The starting design is a helical minibinder of 89 residues that lies against its target, an adenine methylase, mainly along its fourth helix.

Target sequence: MTKKYTLIYADPPWVYRDKAADGNRGAGFKYPVMSVLDICRLPVWDLADENCLLAMWWVPTQPLEALKVVEAWGFRLMTMKGFTWIKCGSRQPDKLVMGMGHMTRANSEDCLFAVKGKLPPRINAGIVQSFTAPRLEHSRKPDVVREKLVQLLGDVSRIELFARQSSHGFDVWGNQCEDPAVQLHPGYELDIGGLTNAFSNAPVSPIDNQGRERAA

Starting binder sequence: SEEEEKSRELTPEEKKRKVAFGLRILDQFEKDLKGNPDALEIVKQFKKRVKEVRTLRQMLDVFTIAIPLRLNKVGVSDEEIARIIKKQL

This is the structural model for those sequences.
Amino acid sequence: MTKKYTLIYADPPWVYRDKAADGNRGAGFKYPVMSVLDICRLPVWDLADENCLLAMWWVPTQPLEALKVVEAWGFRLMTMKGFTWIKCGSRQPDKLVMGMGHMTRANSEDCLFAVKGKLPPRINAGIVQSFTAPRLEHSRKPDVVREKLVQLLGDVSRIELFARQSSHGFDVWGNQCEDPAVQLHPGYELDIGGLTNAFSNAPVSPIDNQGRERAA
Amino acid sequence: SEEEEKSRELTPEEKKRKVAFGLRILDQFEKDLKGNPDALEIVKQFKKRVKEVRTLRQMLDVFTIAIPLRLNKVGVSDEEIARIIKKQL
């Protein structure tokens, strides 16, 4: 039996469609590049308990890709802005960073919320959406988000996907260590010719005449 | 586009038809796998999941990605899965 989680926290390795950005900025980067389809094919649905919150970082240049992942993992989007990280200087918390962006300078990132089943109950209704924290090296996300998620949901089973380090209270997957908490690999799509057409052309249900035809 | 159509929210009538067909395929799994209790439990879980799909893409992913991944772990090969599904096509 596979352990199930009430909270799944994820930072997928989003890839820009413009290949120039990954090559020139990645001189020190070592991350394997997963396509959006590879991410979609991870069997994350099997990790989720009956009722599960997904907290997933995304990038604003690939919003459709993020929504495709949410759907493929079997979740329904609640909000694109579950958390909003406003990036500041490490020694000057009142001074926002000025990152590379599109027309305007970028200085924030968002973590979406999506749900499987019923929304797990909050134990703290005072956790706010936006927060300021320093920008970190190598596109790391601020550690405080794990604390906010714990404060939000309390003592529930938790996993971090695409984790770069172990964190107290979270099972992890995504480092290259020999002992990840779970085994996840992108599934391949089983090729079944005609399946799409069969579902598209599924017959209209027979008339339900007071239950007389329900046994058929 | 074709991908946009697969991701579109199904109307209640469309959902009813596609769920009924998905359940018919899962009934075939139950019939063909009756000697494998672990597989039957997995099929029961997927009967609940197909009732929750909201798009054609989600339904297709159940049969082409999620079911193979779960059933392979209990000894049901991709070839057998494809054969079972094709009986209903």

All structures and outcomes here are computed, not measured.

Binder helices 2 and 4 surround target F199 with K18, F21, I25, L56, M59 and F63. Helices 4 and 5 also follow the target loop from Y188 to I192, while binder R57 and R70 form salt bridges with target E189 and D46, respectively. Each variant is built on the best design so far.

Does L69F with R70I make this a better binder? No, it is predicted to be worse. Binder L69 rests on target P43, and R70 pairs with target D46, though it also lies near the like charge of target K4. The variant cannot be placed reliably. Losing the salt bridge may outweigh any relief from repulsion, but the two edits are not separated here.

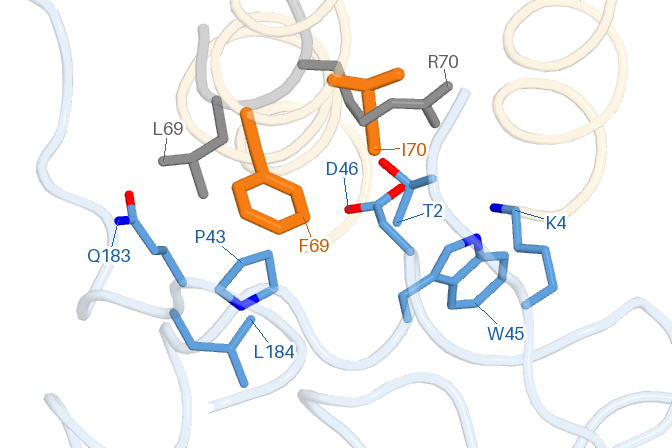
L69F and R70I near target K4, P43 and D46, with old side chains gray, new ones orange and target residues blue. Throughout, dashed lines are the polar contacts of just the one model drawn; the discussion ignores those that don't recur across predictions.

What do R49D and M59L do to binding? They impair it, in the prediction. Binder R49 lies against target W45, and M59 against target F199. No dependable pose emerges, so the charge reversal, the branched leucine or both could be responsible.

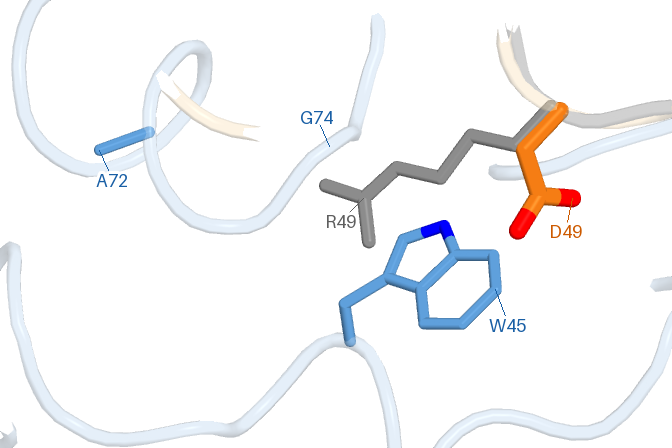
R49D near target W45, A72 and G74, with the variant laid onto the earlier design's pose.

Is T64W an improvement? No, it is a predicted regression. Binder T64 shares a backbone-to-backbone hydrogen bond with target L190. The variant's position is uncertain, but a bulky tryptophan plausibly crowds a spot where the two chains must come close.

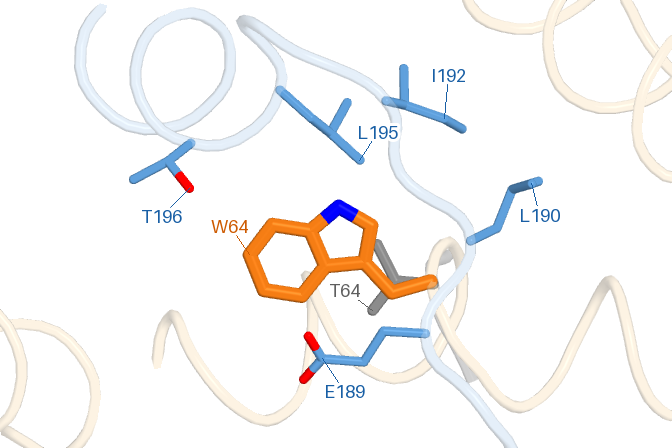
T64W beside target E189, L190 and L195.

Does T55Y with L60Y retain, exceed or fall short of the best design so far? Its computed binding falls short. Binder T55, in a loop, only grazes target E71, while L60 nestles against target L195 and T196. Tyrosine may be too large for either site, though there is no trustworthy pose to check.

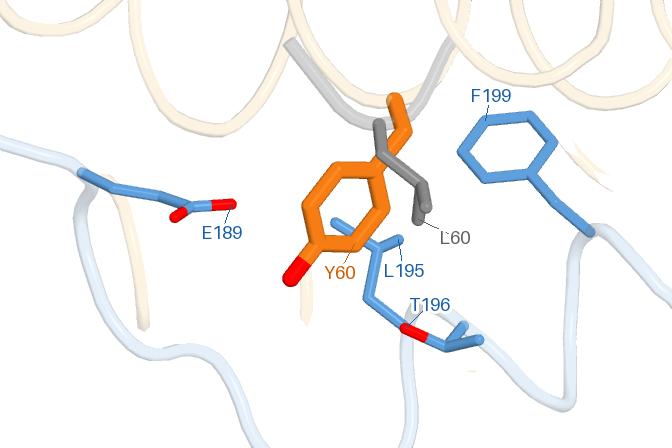
L60Y beside target L195, T196 and F199.

If only improvements are worth keeping, does M59Y with F63V qualify? It doesn't; predicted binding drops sharply. Both original side chains touch target F199, and the variant finds no convincing placement. Enlarging one while shrinking the other probably distorts the pocket around that ring.

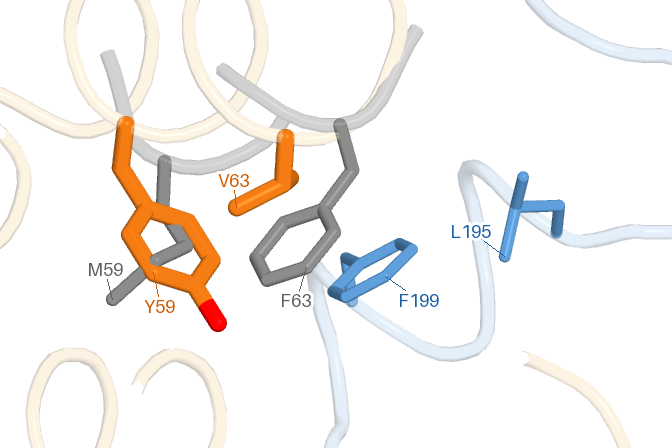
M59Y and F63V beside target L195 and F199.

Does K18Q make a better binder? No, it is predicted to be about the same. Glutamine keeps the packing against target F199 but loses lysine's hydrogen bond to that residue's backbone, which suggests the bond adds little. K18 stays.

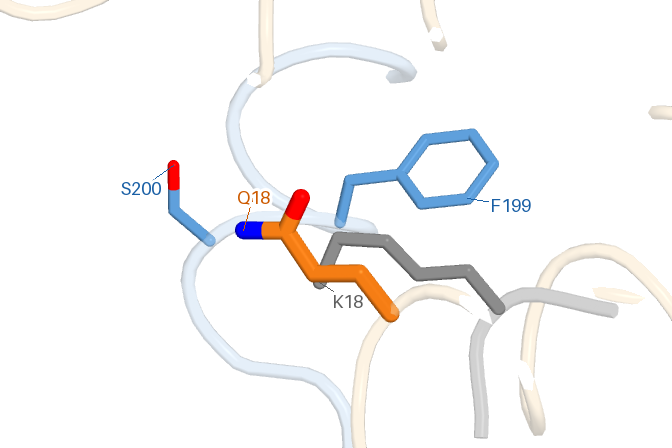
K18Q beside target F199 and S200.

How do G22E and Q58E affect binding? They impair it severely in the model. Binder G22 sits at the very edge of target F199, and Q58 leans on target E71. With no reliable pose, the reasons are inferred: one glutamate could bring bulk and charge to a hydrophobic pocket, and the other could repel target E71.

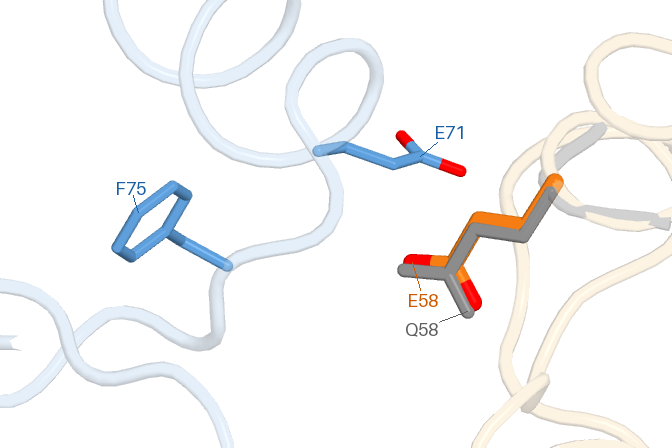
Q58E near target E71 and F75, with the variant laid onto the earlier design's pose.

Does R49K represent an improvement? No, computed binding regresses, and the placement is uncertain. Lysine keeps the charge but lacks arginine's flat guanidinium group, which may suit the ring of target W45. Charge alone appears insufficient here.

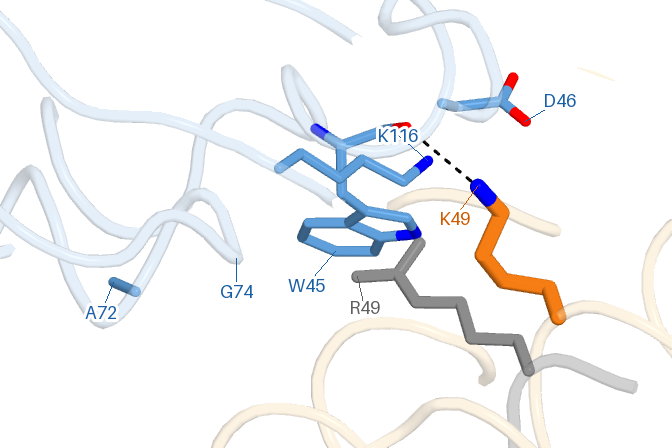
R49K near target W45, D46 and K116.

Does F21L with Q88M match, exceed or trail the best design so far, still the starting one? It far exceeds it in predicted binding, and both edits are carried forward. On helix 2, L21 touches target A198, F199 and A202, just as phenylalanine does. On helix 5, neither Q88 nor M88 holds a lasting target contact.

Elsewhere, binder S7 gains a hydrogen bond to target E71, and binder D61 is no longer close to the like charge of target E189. The binder may settle a little differently, but neither edit can take the credit alone.

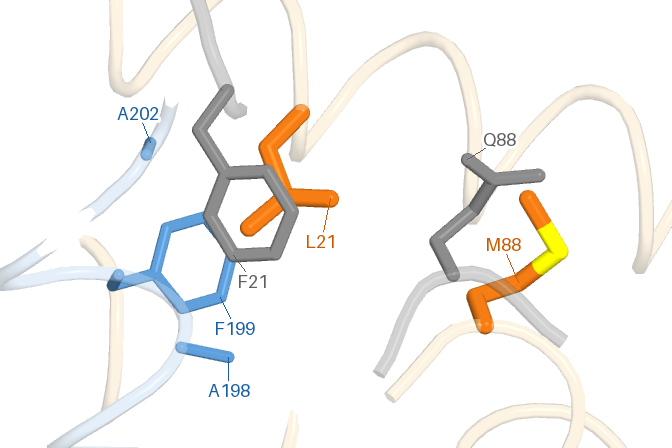
F21L and Q88M, shown with target A198, F199 and A202.

Does D32E with A66N earn a place on a tight budget? It doesn't; expected binding goes down. These positions, on helices 2 and 4, have no stable contact with the target before or after, so the contacts do not explain the loss.

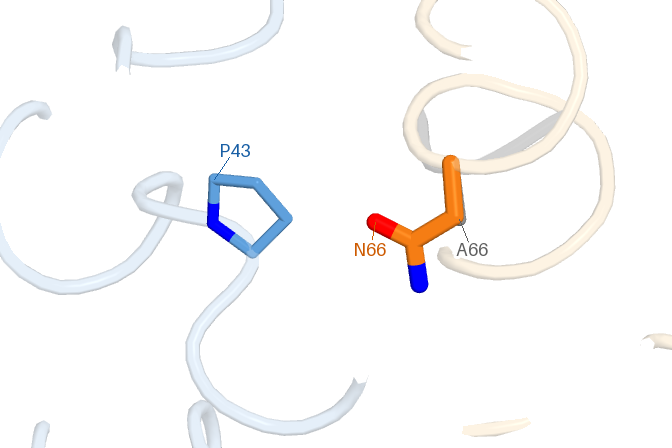
A66N near target P43.

Does L69Y make this a better binder? Yes, it is predicted to be far better, and the edit is kept. In the best design so far, L69 on helix 4 touches target P43 and G187. Tyrosine keeps those contacts, extends to target H185 and P186, and hydrogen-bonds with H185, including its backbone. Binder K73 also gains a hydrogen bond to target H185. A ring tipped with a hydroxyl seems well suited to this loop, which offers both proline surface and polar partners.

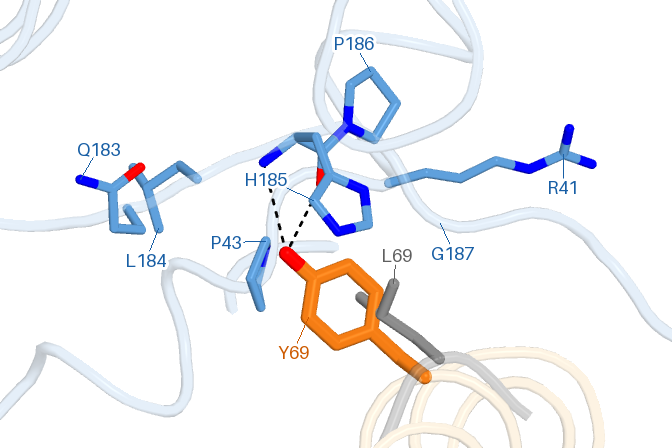
L69Y among target P43, H185, P186 and G187.

What do T64G and I65Q do to binding? They greatly impair it, as modelled. G64 keeps the backbone hydrogen bond to target L190, but Q65 touches only target R41, whereas isoleucine also reaches target Y188 and E189. Binder Q58 loses its packing on target E71, and K73 its bond to target H185. Glycine may loosen helix 4, and glutamine may cover the loop less well.

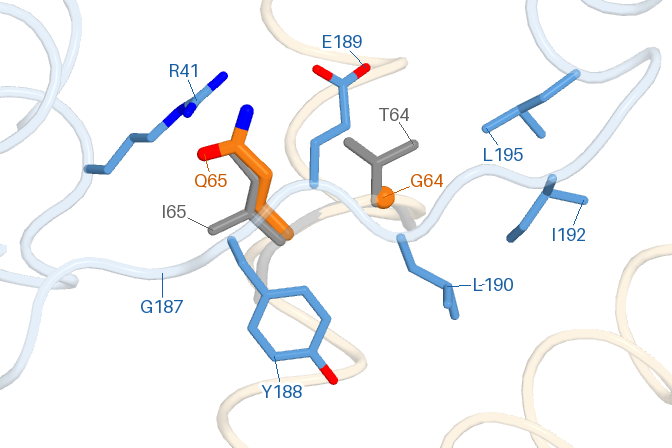
T64G and I65Q near target R41, Y188, E189 and L190.

Is Y69F an improvement? No, it is a large predicted regression. Phenylalanine still touches target P43, H185 and G187, but the hydrogen bonding to H185 and the contact with P186 vanish. So does a salt bridge that the best design so far has between binder R49 and target D46. Since the edit removes only the hydroxyl, that group likely supplies much of tyrosine's advantage.

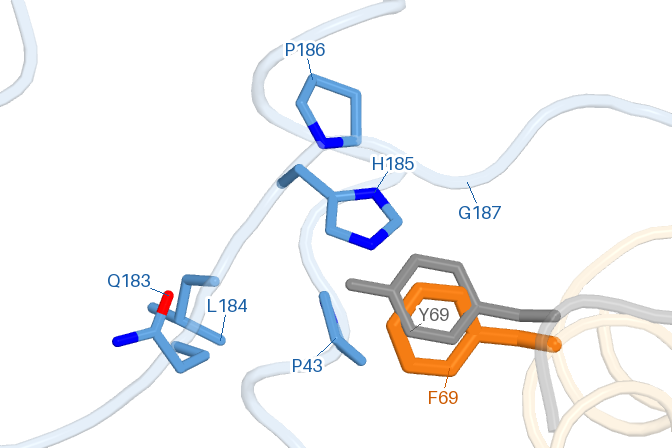
Y69F among target P43, H185, P186 and G187.

Does S7N with D78F retain, exceed or fall short of the binding of the best design so far? It is predicted to fall far short. Binder S7 hydrogen-bonds to target E71, while D78 hydrogen-bonds to target Y188 and touches target L190. The variant has no well-defined pose. Phenylalanine cannot replace aspartate's hydrogen bond, and asparagine has a different reach from serine, so either edit could hurt.

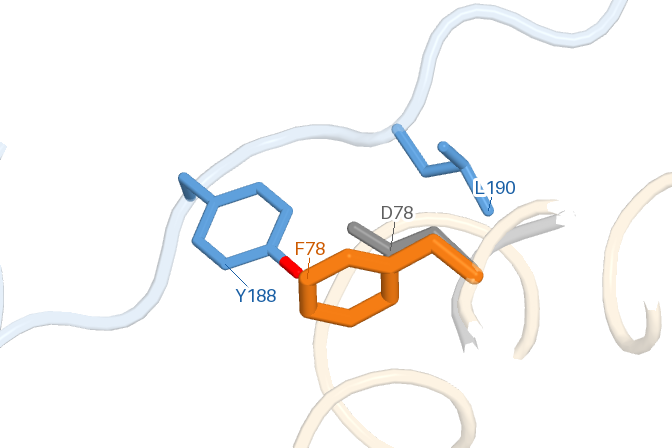
D78F near target Y188 and L190, with the variant laid onto the earlier design's pose.

With room only for improvements, does R57M qualify? It doesn't; predicted binding is roughly flat, and R57 stays. Methionine gives up the salt bridge to target E189 and finds no lasting partner. Binder Q58 and Y69 also lose their packing on target E71 and P186, respectively. A new salt bridge from binder R54 to target E71 may compensate, or the original bridge may simply be worth little.

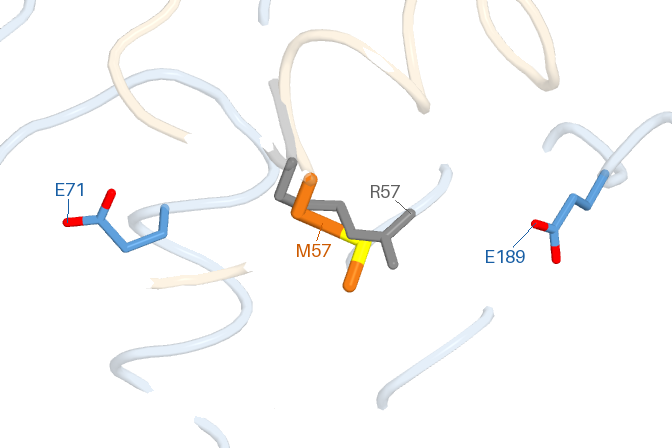
R57M, shown with target E71 and E189.

Does F63V on its own make a better binder? No, the prediction is far worse. Valine still touches target F199 and adds target L195. Binder F46 and A66 now meet target W45, and I65 meets target G187. However, binder R49 loses its salt bridge to target D46, and N72 its hydrogen bond to target Y188. The smaller side chain may fill the pocket poorly and let the binder shift: new contacts need not mean a better fit.

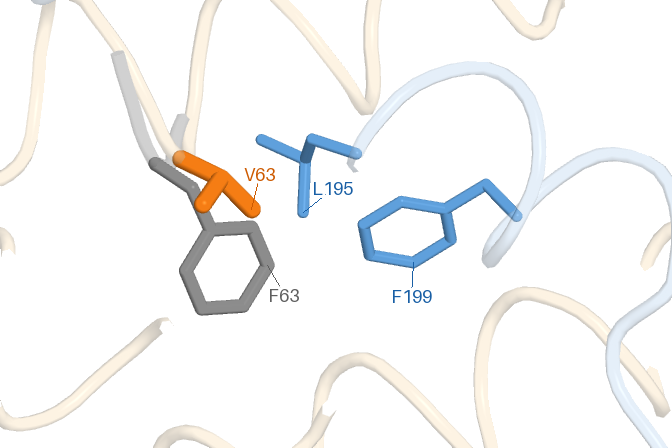
F63V beside target L195 and F199.

The best design overall carries F21L, L69Y and Q88M. It is predicted to bind far better than the start, with a confidently modelled interface.

Final binder sequence: SEEEEKSRELTPEEKKRKVALGLRILDQFEKDLKGNPDALEIVKQFKKRVKEVRTLRQMLDVFTIAIPYRLNKVGVSDEEIARIIKKML

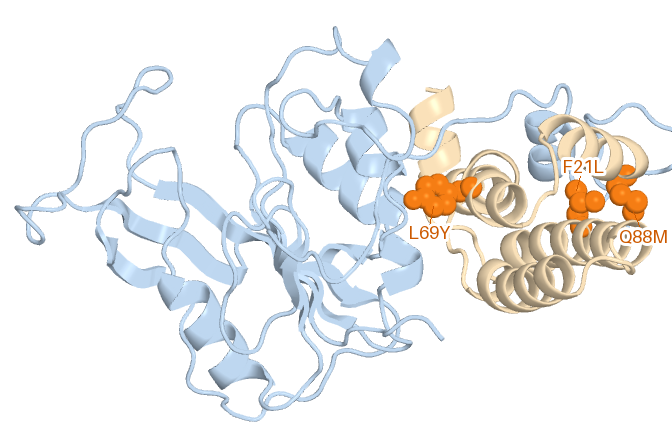
The final complex, with the target pale blue, the binder pale orange and the side chains changed by F21L, L69Y and Q88M as orange spheres.

Against this target, the predictions favor a fitted hydrophobic pocket around target F199, lined by binder L21, I25, L56, M59, L60 and F63. Position 63 prefers phenylalanine to valine, while leucine at 21 is supported only together with M88. They also favor tyrosine at binder position 69, with a ring to pack against target P43 and P186 and a hydroxyl to bond with target H185.

Binder position 49 does better with arginine than lysine beside target W45 and D46. Along the target loop from Y188 to L190, the predictions support compact T64, hydrophobic I65 and hydrogen-bonding D78 on the binder. The evidence for I65 and D78 comes from paired edits, as does that for R70 opposite target D46. Binder positions 18 and 57 look more tolerant.

The binder changes to avoid, on these predictions, are shrinking F63, removing the Y69 hydroxyl, putting a bulky ring at 64 and, less certainly, placing acidic side chains beside target F199 or E71.